# Side-chain swaps in a nanobody against an Amblyomma autophagy-related protein

The nanobody covers a patch of β-strands and neighboring helices and loops on an autophagy-related protein from Amblyomma. Hydrophobic side chains mingle there with charged ones. All complexes described here are computer models, and the binding outcomes are predicted from them, not measured.

Target sequence: MSTAEARSFKEQRSLASRKEEVTSIRRRFPSKVPVIVERYAKEKNLPLLDKTKFLVPQELTMSQFVSIVRNRLQISACQSFYLLVDNRSMANLSKTLSDVYAECHDEDGFLYITYASQEMFGV

Starting nanobody: EVQLQASGGGLVQAGGSLRLSCAASRSIRFILVMGWYRQAPGKQRELVASIDILDRTNYPDSVKGRFAISRDNAENTVYLQMNSLKPEDTAVYYCNTFYGLDDEFWGQGTQVTVSS

Computed backbone of the complex, before any changes:
């Protein structure tokens, strides 16, 4: 039931509003990456995050970020967990947030990341 | 759901020092960015120190060299050491985790008063 009733960050905010927010963030925190983290819409095994906006040090690796999001979700070490960028599973978790941002940021200036319990889900 | 409690404020003479503490309800080792803010009456809240998960720190020029932020993961606490205090440092000091940039919940602060 996370359908049109559970609107995504992009659906809740205009492009102009999102761009303005990123401009403000980057001015205040130039060495940090503004990230939106959302649950895959059809995900059935992972809880929702209580917050979707994250300010992430650009030097942090995707592997470290996975650990942070897992901790925030309070899920067991045995639970499968994957981060998706551009609807694809991350192949190289050694990349920094800076690298991923340069490759995959949205036109609004946010980096959008989706989480899911199944790796093949990035379609 | 991270609750933060700022403490350690008080009355101090100009030139003096204070150390503020921010105790967290959850492990701070997974918190991406923590910061100290202050707000004097009639003024906007301003950032005075931040520390991130990689131990990178930032300070505005008004406090650089006088204030130092640090964290102790074992004690689950972030500290603000304030030295060479000036009357203009008088304010209520707050700590926050930077999870969101708008509509953030701000707990109670701790009053710092610097007398001349």
């Amino acid at each position: 039931m996370s359908t049109a009733e559970a609107r995504s960050f992009k659906e809740q905010r205009s492009l102009a509003s999102r761009k303005e927010e990123v401009t403000s963030i980057r001015r205040r925190f130039p060495s940090k990456v503004p990230v939106i983290v959302e649950r895959y819409a059809k995900e059935k095994n992972l809880p929702l995050l209580d917050k979707t906006k994250f300010l992430v040090p650009q030097e942090l690796t995707m592997s470290q970020f996975v650990s942070i999001v897992r901790n925030r979700l309070q899920i067991s070490a045995c639970q499968s967990f994957y981060l998706l960028v551009d609807n694809r599973s991350m192949a190289n978790l050694s990349k920094t947030l800076s690298d991923v941002y340069a490759e995959c940021h949205d036109e609004d200036g946010f980096l959008y990341i989706t989480y899911a319990s199944q790796e093949m889900f990035g379609v | 759901e991270v609750q933060l409690q700022a403490s350690g404020g008080g009355l101090v003479q100009a030139g003096g020092s204070l150390r503020l503490s921010c105790a967290a309800s959850r492990s701070i080792r997974f918190i991406l960015v923590m910061g100290w803010y202050r707000q004097a009456p009639g003024k906007q809240r301003e950032l005075v120190a931040s520390i991130d998960i990689l131990d990178r720190t930032n300070y505005p020029d008004s406090v650089k060299g006088r204030f130092a932020i640090s964290r102790d993961n074992a004690e689950n606490t972030v500290y603000l050491q304030m030295n060479s205090l000036k009357p203009e440092d008088t304010a209520v000091y707050y700590c926050n985790t930077f999870y969101g940039l708008d509509d953030e919940f701000w707990g109670q602060g701790t009053q710092v008063t610097v007398s001349s």

Numbering is sequential along each chain and follows no antibody scheme.

## Round 1

The binder receives isoleucine in place of Val33 (CDR1), which rests against target Lys32, and histidine in place of Arg56 (CDR2), which forms a salt bridge with target Glu59. The variant's predicted association with the target is favored over that of the starting design, and both swaps are carried forward.

Ile33 reaches target Leu55 as well as Lys32, while His56 only grazes Glu59. The added hydrophobic contact may outweigh the lost bridge.

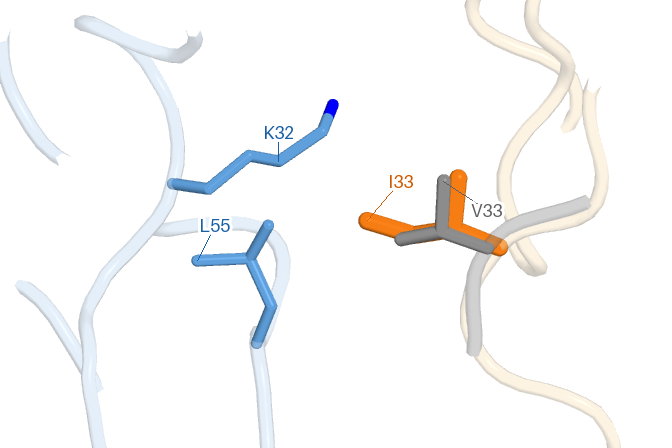
Isoleucine in place of binder Val33 beside target Lys32 and Leu55, with the old side chain gray, the new one orange and target residues blue. Dashes in these pictures mark polar contacts in a single prediction; the text follows the consensus of the predictions, so the two can differ.

## Round 2

Lysine goes in place of binder Leu32 (CDR1), which lies on target Phe54, Val56 and Ile68, and phenylalanine in place of Ile53 (CDR2), which meets target Pro57 and Ile68. Under these swaps, predicted affinity drops steeply.

No reliable pose emerges. Burying a charge among hydrophobic residues is probably costly, and the ring may add crowding.

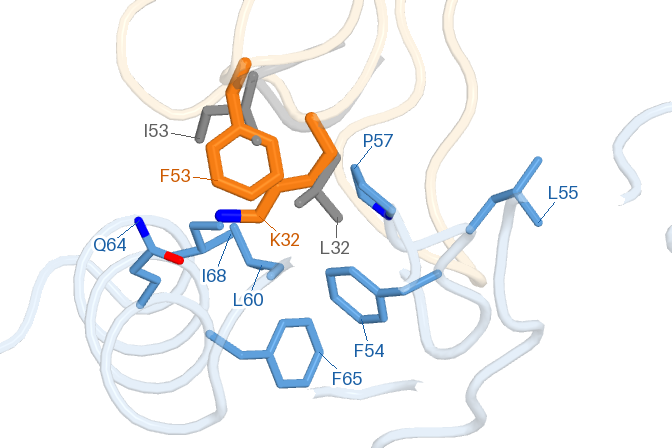
Lysine and phenylalanine in place of binder Leu32 and Ile53, overlaid on the earlier pose near target Phe54, Pro57 and Ile68.

## Round 3

The swaps are methionine in place of binder Phe30 (CDR1), which touches target Asn71, and leucine in place of Tyr99 (CDR3), which touches target Arg72. The variant is predicted to roughly match the best design so far, and is not kept.

Met30 contacts target Ser67 and Asn71, and Leu99 moves to target Phe29. The new contacts seem to balance the old.

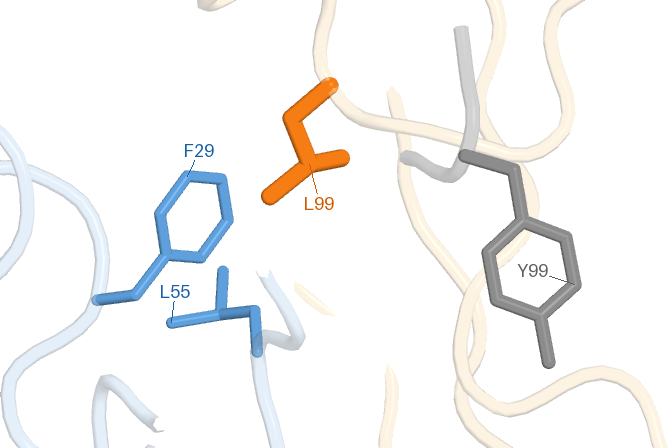
Leucine in place of binder Tyr99 near target Phe29 and Leu55, with the old binder overlaid on the new pose.

## Round 4

This round puts glutamine in place of binder Phe30, beside target Asn71, and arginine in place of Asp52 (CDR2), which contacts target Pro57 and pairs with target Lys32. The result is much weaker predicted binding.

The model settles on no dependable pose. Arginine would turn attraction to target Lys32 into repulsion, though the glutamine may share the blame.

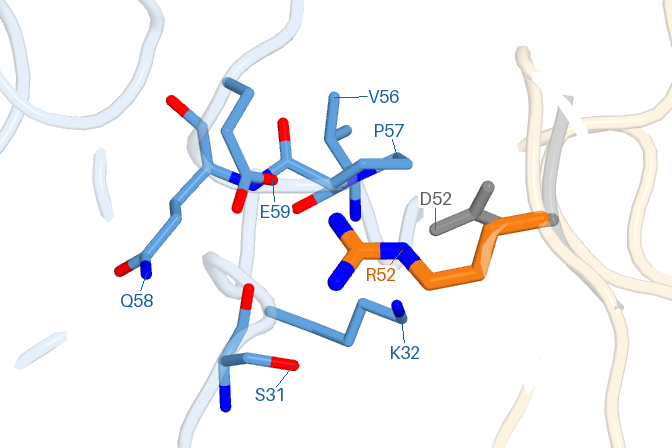
Arginine in place of binder Asp52, overlaid on the earlier pose near target Lys32 and Pro57.

## Round 5

Lysine in place of binder Leu32, over target Phe54, Val56 and Ile68, is paired with asparagine in place of Asp103 (CDR3), which skims target Lys51. So edited, the binder is expected to bind far less strongly.

Again the pose is uncertain. The swap shared with round 2, lysine in a hydrophobic site, is the likelier cause.

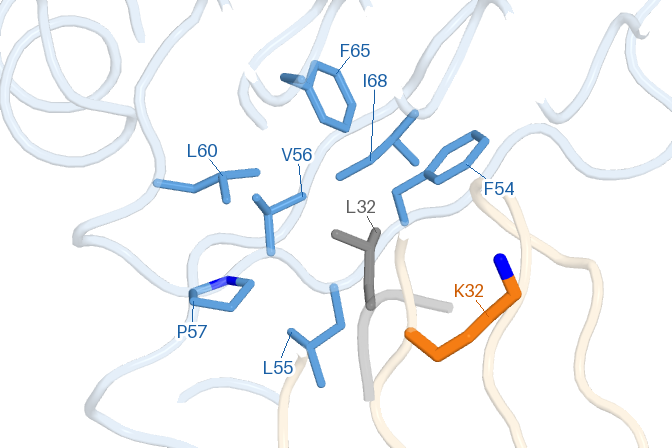
Lysine in place of binder Leu32, overlaid on the earlier pose among target Phe54, Val56 and Ile68.

## Round 6

The binder takes threonine in place of Leu32, on the same hydrophobic cluster, and asparagine in place of Tyr99, next to target Arg72. With these in, predicted affinity falls sharply.

No trustworthy pose is found. Both replacements are smaller and more polar, so lost nonpolar packing is a plausible reason.

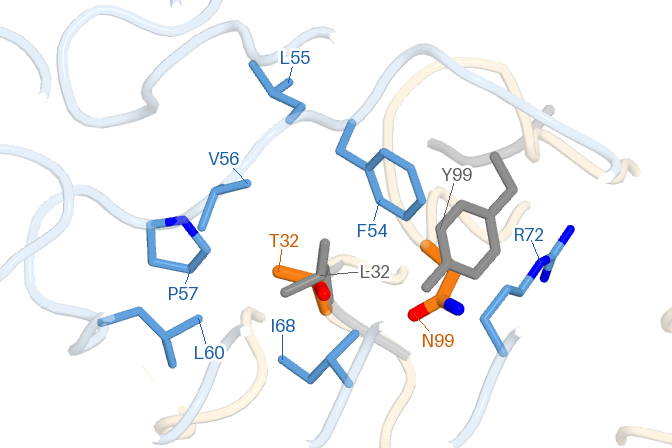
Threonine and asparagine in place of binder Leu32 and Tyr99, overlaid on the earlier pose near target Phe54, Val56, Ile68 and Arg72.

## Round 7

Phenylalanine goes in place of binder Leu32, which contacts target Phe54, Val56 and Ile68, and glutamate in place of Phe98 (CDR3), which contacts target Phe29 and Leu55. The modeled association is favored over that of the best design so far, and both swaps are kept.

Binder Phe32 retains leucine's partners and adds target Pro57, Leu60 and Phe65, apparently filling the pocket more completely. Glu98 lies against target Lys51 and Phe54 and forms a salt bridge with target Arg72, which also gains a backbone hydrogen bond from binder Phe30. Either swap, or both, could explain the gain.

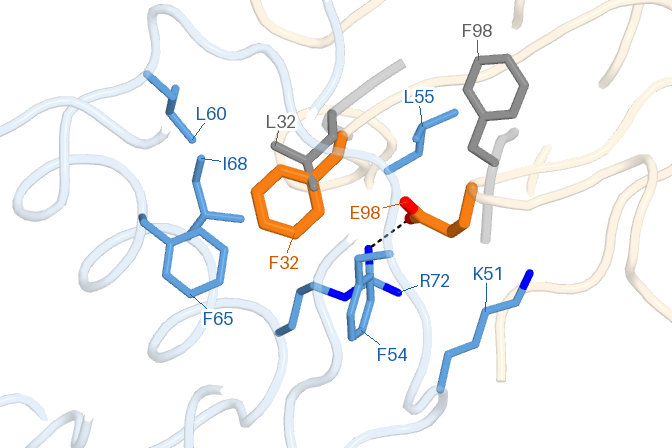
Phenylalanine and glutamate in place of binder Leu32 and Phe98, with target Lys51, Phe54, Leu60, Phe65 and Arg72.

## Round 8

Tyrosine goes in place of both binder Ile31 (CDR1), which brushes target Arg72, and Glu98, which bridges to that arginine and touches target Lys51 and Phe54. Predicted affinity moves far downward.

The pose becomes unreliable, possibly because the salt bridge is gone and bulky rings crowd the area.

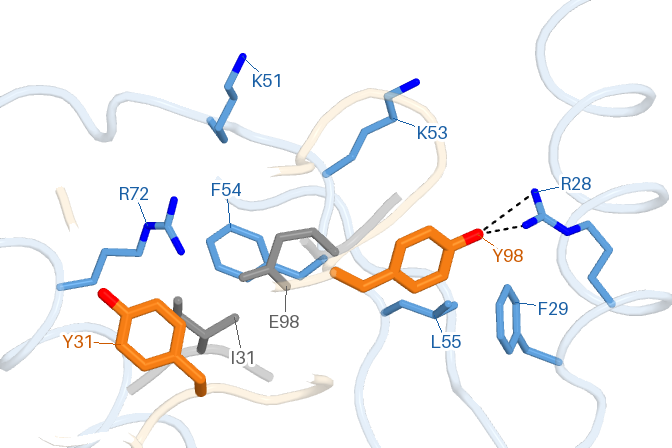
Tyrosines in place of binder Glu98 and Ile31, near target Lys51, Phe54 and Arg72.

## Round 9

The swaps are tryptophan in place of binder Arg26 (CDR1), in faint contact with target Arg72 and Gln74, and serine in place of Leu54 (CDR2), which covers target Pro57, Glu59 and Leu60. The best design so far is predicted to remain much the better binder.

The variant cannot be placed with confidence. Serine is probably too small and polar to cover that surface, but tryptophan's part is unresolved.

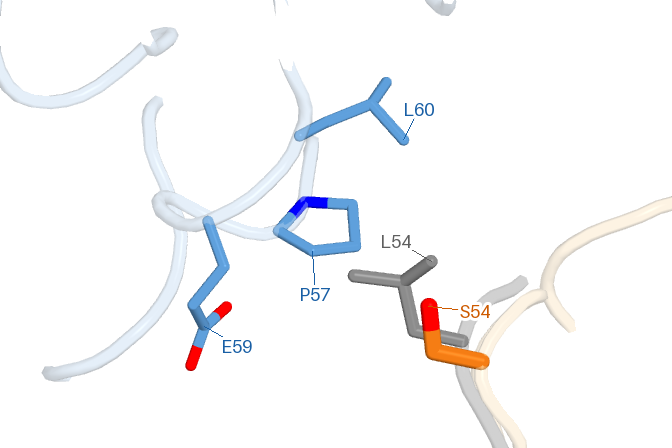
Serine in place of binder Leu54, overlaid on the earlier pose beside target Pro57, Glu59 and Leu60.

## Round 10

The binder receives aspartate in place of Asn58 (CDR2), which grazes target Arg28, and leucine in place of Tyr99, now lying on target Ile25, Lys53, Phe54 and Leu55. The pair produces tighter predicted binding and is carried forward.

Leu99 rests on target Phe29, Asp58 lightly touches target Arg28 and Phe29, and binder Arg26 gains a hydrogen bond to target Gln74. The direct contacts do not clearly explain the gain. Attraction between Asp58 and Arg28 may help, and leucine at 99 gave no net benefit in round 3, with a different partner swap and background.

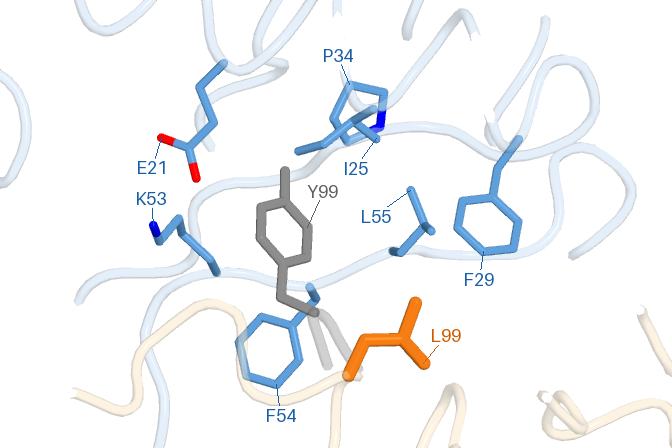
Leucine in place of binder Tyr99, with target Ile25, Phe29, Lys53, Phe54 and Leu55.

## Round 11

Leucine goes in place of binder Ser50 (CDR2), which skims target Phe29, and tyrosine in place of Leu101 (CDR3), which touches target Lys53 and makes a backbone hydrogen bond to it. The edited binder is expected to bind less strongly.

Leu50 only brushes target Lys32. Tyr101 still touches Lys53 but lacks the hydrogen bond, and binder Asp102 loses its hold on target Thr52. Disturbed pairing between CDR3 and this strand may be the cost.

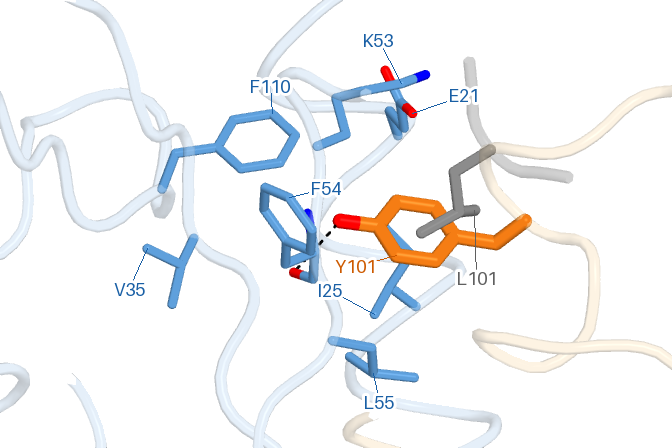
Tyrosine in place of binder Leu101, near target Glu21, Ile25 and Lys53.

## Round 12

This round puts proline in place of binder Ile31, marginally touching target Arg72, and tryptophan in place of Asp102 (CDR3), which lies along target Lys51, Thr52 and Lys53 and hydrogen-bonds to the backbone of the latter two. Predicted affinity falls steeply.

Trp102 spreads over target Glu21, Ile25, Lys53 and Phe54 without those hydrogen bonds, so added bulk seems a poor substitute. Pro31 still grazes Arg72 but may distort CDR1, where binder residues 26, 30 and 33 lose contacts.

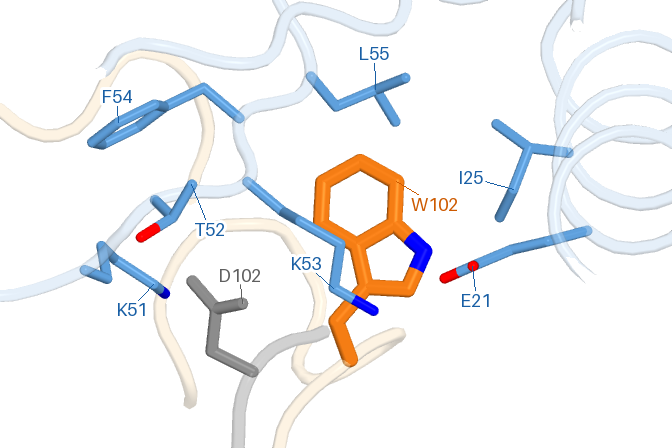
Tryptophan in place of binder Asp102, with target Glu21, Ile25, Thr52, Lys53 and Phe54.

## Round 13

The binder takes methionine in place of Leu54, over target Pro57, Glu59 and Leu60, and phenylalanine in place of Leu101, against target Lys53. Its predicted association is on par with that of the best design so far, which is retained.

Met54 keeps leucine's contacts. Phe101 reaches target Glu21, Lys53, Phe54, Leu55 and Phe110, but its backbone hydrogen bond disappears, as does the bond from binder Arg26 to target Gln74. Gains and losses apparently cancel.

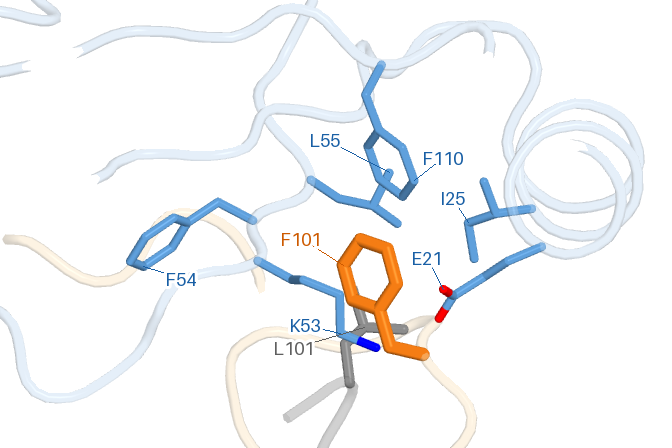
Phenylalanine in place of binder Leu101, among target Glu21, Lys53, Phe54, Leu55 and Phe110.

## Round 14

Valine goes in place of binder Phe32, seated among target Phe54, Val56, Leu60, Phe65 and Ile68, and arginine in place of Leu101, against target Lys53. Under these swaps, computed affinity drops a long way.

Val32 reaches only target Val56 and Ile68, and Arg101 hardly meets Lys53. An underfilled pocket and neighboring positive charges could both contribute.

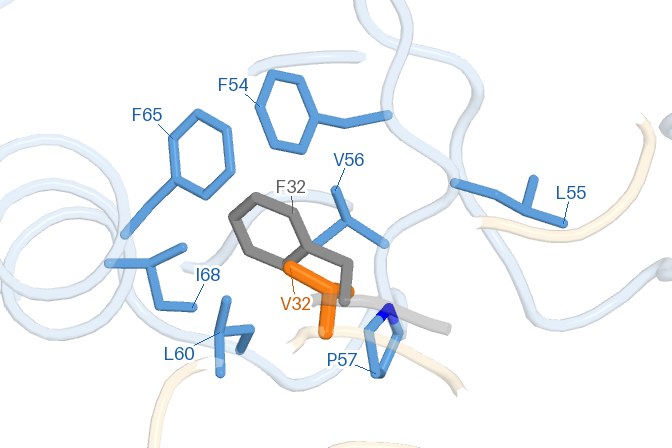
Valine in place of binder Phe32, with target Phe54, Val56, Leu60, Phe65 and Ile68.

## Round 15

The swaps are alanine in place of binder Ile31, which brushes target Arg72, and leucine in place of Phe32, in the hydrophobic pocket. The best design so far is predicted to stay the better binder.

Ala31 makes no lasting contact. Leu32 keeps target Phe54, Val56 and Ile68 but misses Leu60 and Phe65, and the hydrogen bonds from binder Arg26 and Phe30 vanish. This fits a preference for the larger ring, although alanine may also matter.

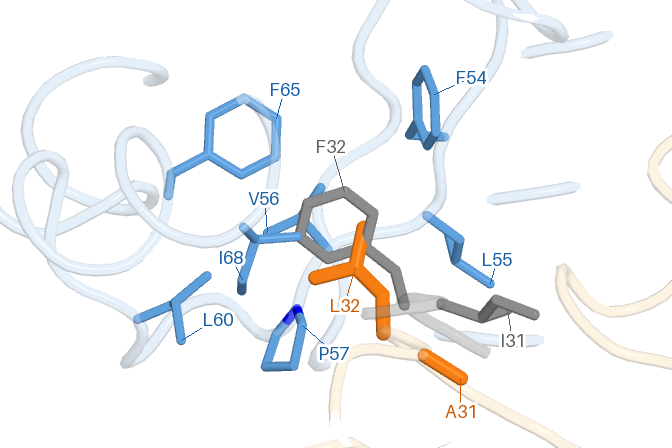
Leucine and alanine in place of binder Phe32 and Ile31, near target Phe54, Val56, Leu60, Phe65 and Ile68.

## Round 16

Tyrosine goes in place of binder Leu54, on target Pro57, Glu59 and Leu60, and serine in place of Asp58, lightly touching target Arg28 and Phe29. These produce much weaker predicted binding.

Tyr54 keeps leucine's contacts and adds a hydrogen bond to target Gln64, while Ser58 loses touch with the target. Binder Glu98 and Leu101 also shed some packing. The contacts hardly explain so large a drop, though losing the charge near Arg28 may count.

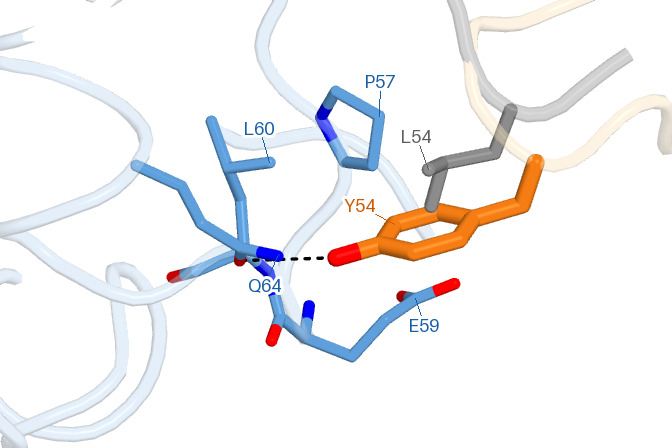
Tyrosine in place of binder Leu54, with target Pro57, Glu59, Leu60 and Gln64.

## Round 17

The binder receives leucine in place of Phe32, in the hydrophobic pocket, and tyrosine in place of Ile33, which touches target Lys32 and Leu55. It is expected to bind far less strongly.

Leu32 again misses target Leu60 and Phe65. Tyr33 trades isoleucine's partners for target Phe29, which binder framework residue Leu47 no longer touches. The fall exceeds that of round 15, suggesting that tyrosine is too bulky here.

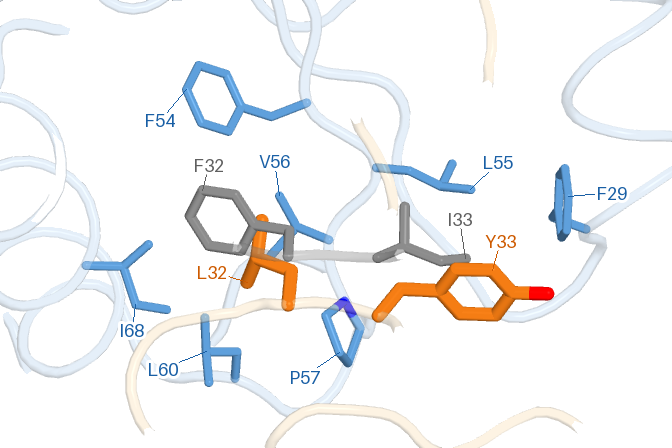
Leucine and tyrosine in place of binder Phe32 and Ile33, near target Phe29, Phe54, Leu55, Val56 and Ile68.

## Round 18

Serine goes in place of binder Asp58, close to target Arg28 and Phe29, and glutamine in place of Glu98, which contacts target Lys51 and Phe54 and pairs with Arg72. With both in, predicted affinity falls sharply.

Ser58 makes no persistent contact, and Gln98 loses the salt bridge, only skimming target Lys51, Phe54 and Leu55. Each swap removes a negative charge near a basic residue. Since serine also featured in round 16, the bridge cannot be singled out.

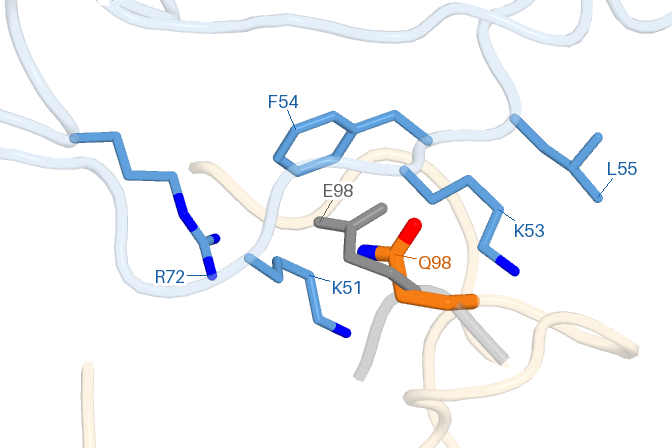
Glutamine in place of binder Glu98, with target Lys51, Phe54, Leu55 and Arg72.

## Round 19

The swaps are arginine in place of binder Asp52, which touches target Pro57 and pairs with target Lys32, and tyrosine in place of Thr97 (CDR3), which grazes target Lys51. The modeled association is strongly disfavored relative to the best design so far.

No credible pose forms. As in round 4, repulsion between arginine and target Lys32 is a likely cause, though neither round tests it alone.

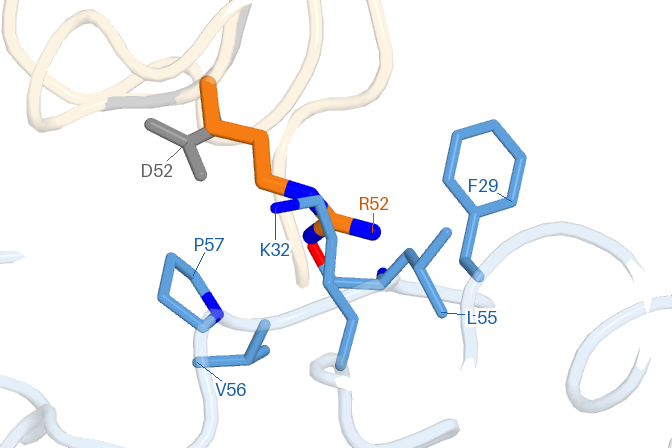
Arginine in place of binder Asp52, overlaid on the earlier pose near target Lys32 and Pro57.

## The resulting design

The best design overall comes from round 10 and carries Phe32, Ile33, His56, Asp58, Glu98 and Leu99. It is predicted to bind far better than the starting nanobody, and its interface is modeled with confidence.

Final nanobody: EVQLQASGGGLVQAGGSLRLSCAASRSIRFIFIMGWYRQAPGKQRELVASIDILDHTDYPDSVKGRFAISRDNAENTVYLQMNSLKPEDTAVYYCNTELGLDDEFWGQGTQVTVSS

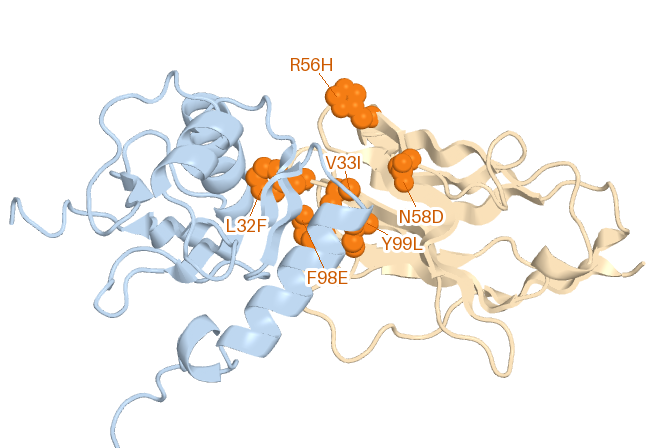
The final complex, with the target pale blue, the binder pale orange and side chains that differ from the start as orange spheres.

## What the target favors

The predictions favor a well-filled hydrophobic center. Binder position 32 does best with phenylalanine in the pocket formed by target Phe54, Val56, Leu60, Phe65 and Ile68. Medium-sized nonpolar side chains surround it: binder Ile33 on target Leu55, Ile53 on Pro57 and Ile68, Leu54 (or perhaps methionine) on Pro57 and Leu60, and Leu99 on Phe29.

Around this center, the models favor acidic binder residues facing basic target ones: Asp52 with Lys32, Glu98 with Arg72, Asp103 with Lys51 and, more tentatively, Asp58 near Arg28. They also favor keeping the hydrogen bonds from binder Leu101 and Asp102 to the target's Thr52–Lys53 stretch.

Because every swap is tested with a partner, the cautions are inferences. The predictions argue against small, polar or charged residues at binder position 32, arginine at 52, serine at 54 or 58, loss of the acid at 98, and large rings at 33 or 102. A side chain that touches more of the target does not necessarily improve predicted binding, particularly when hydrogen bonds are lost in exchange.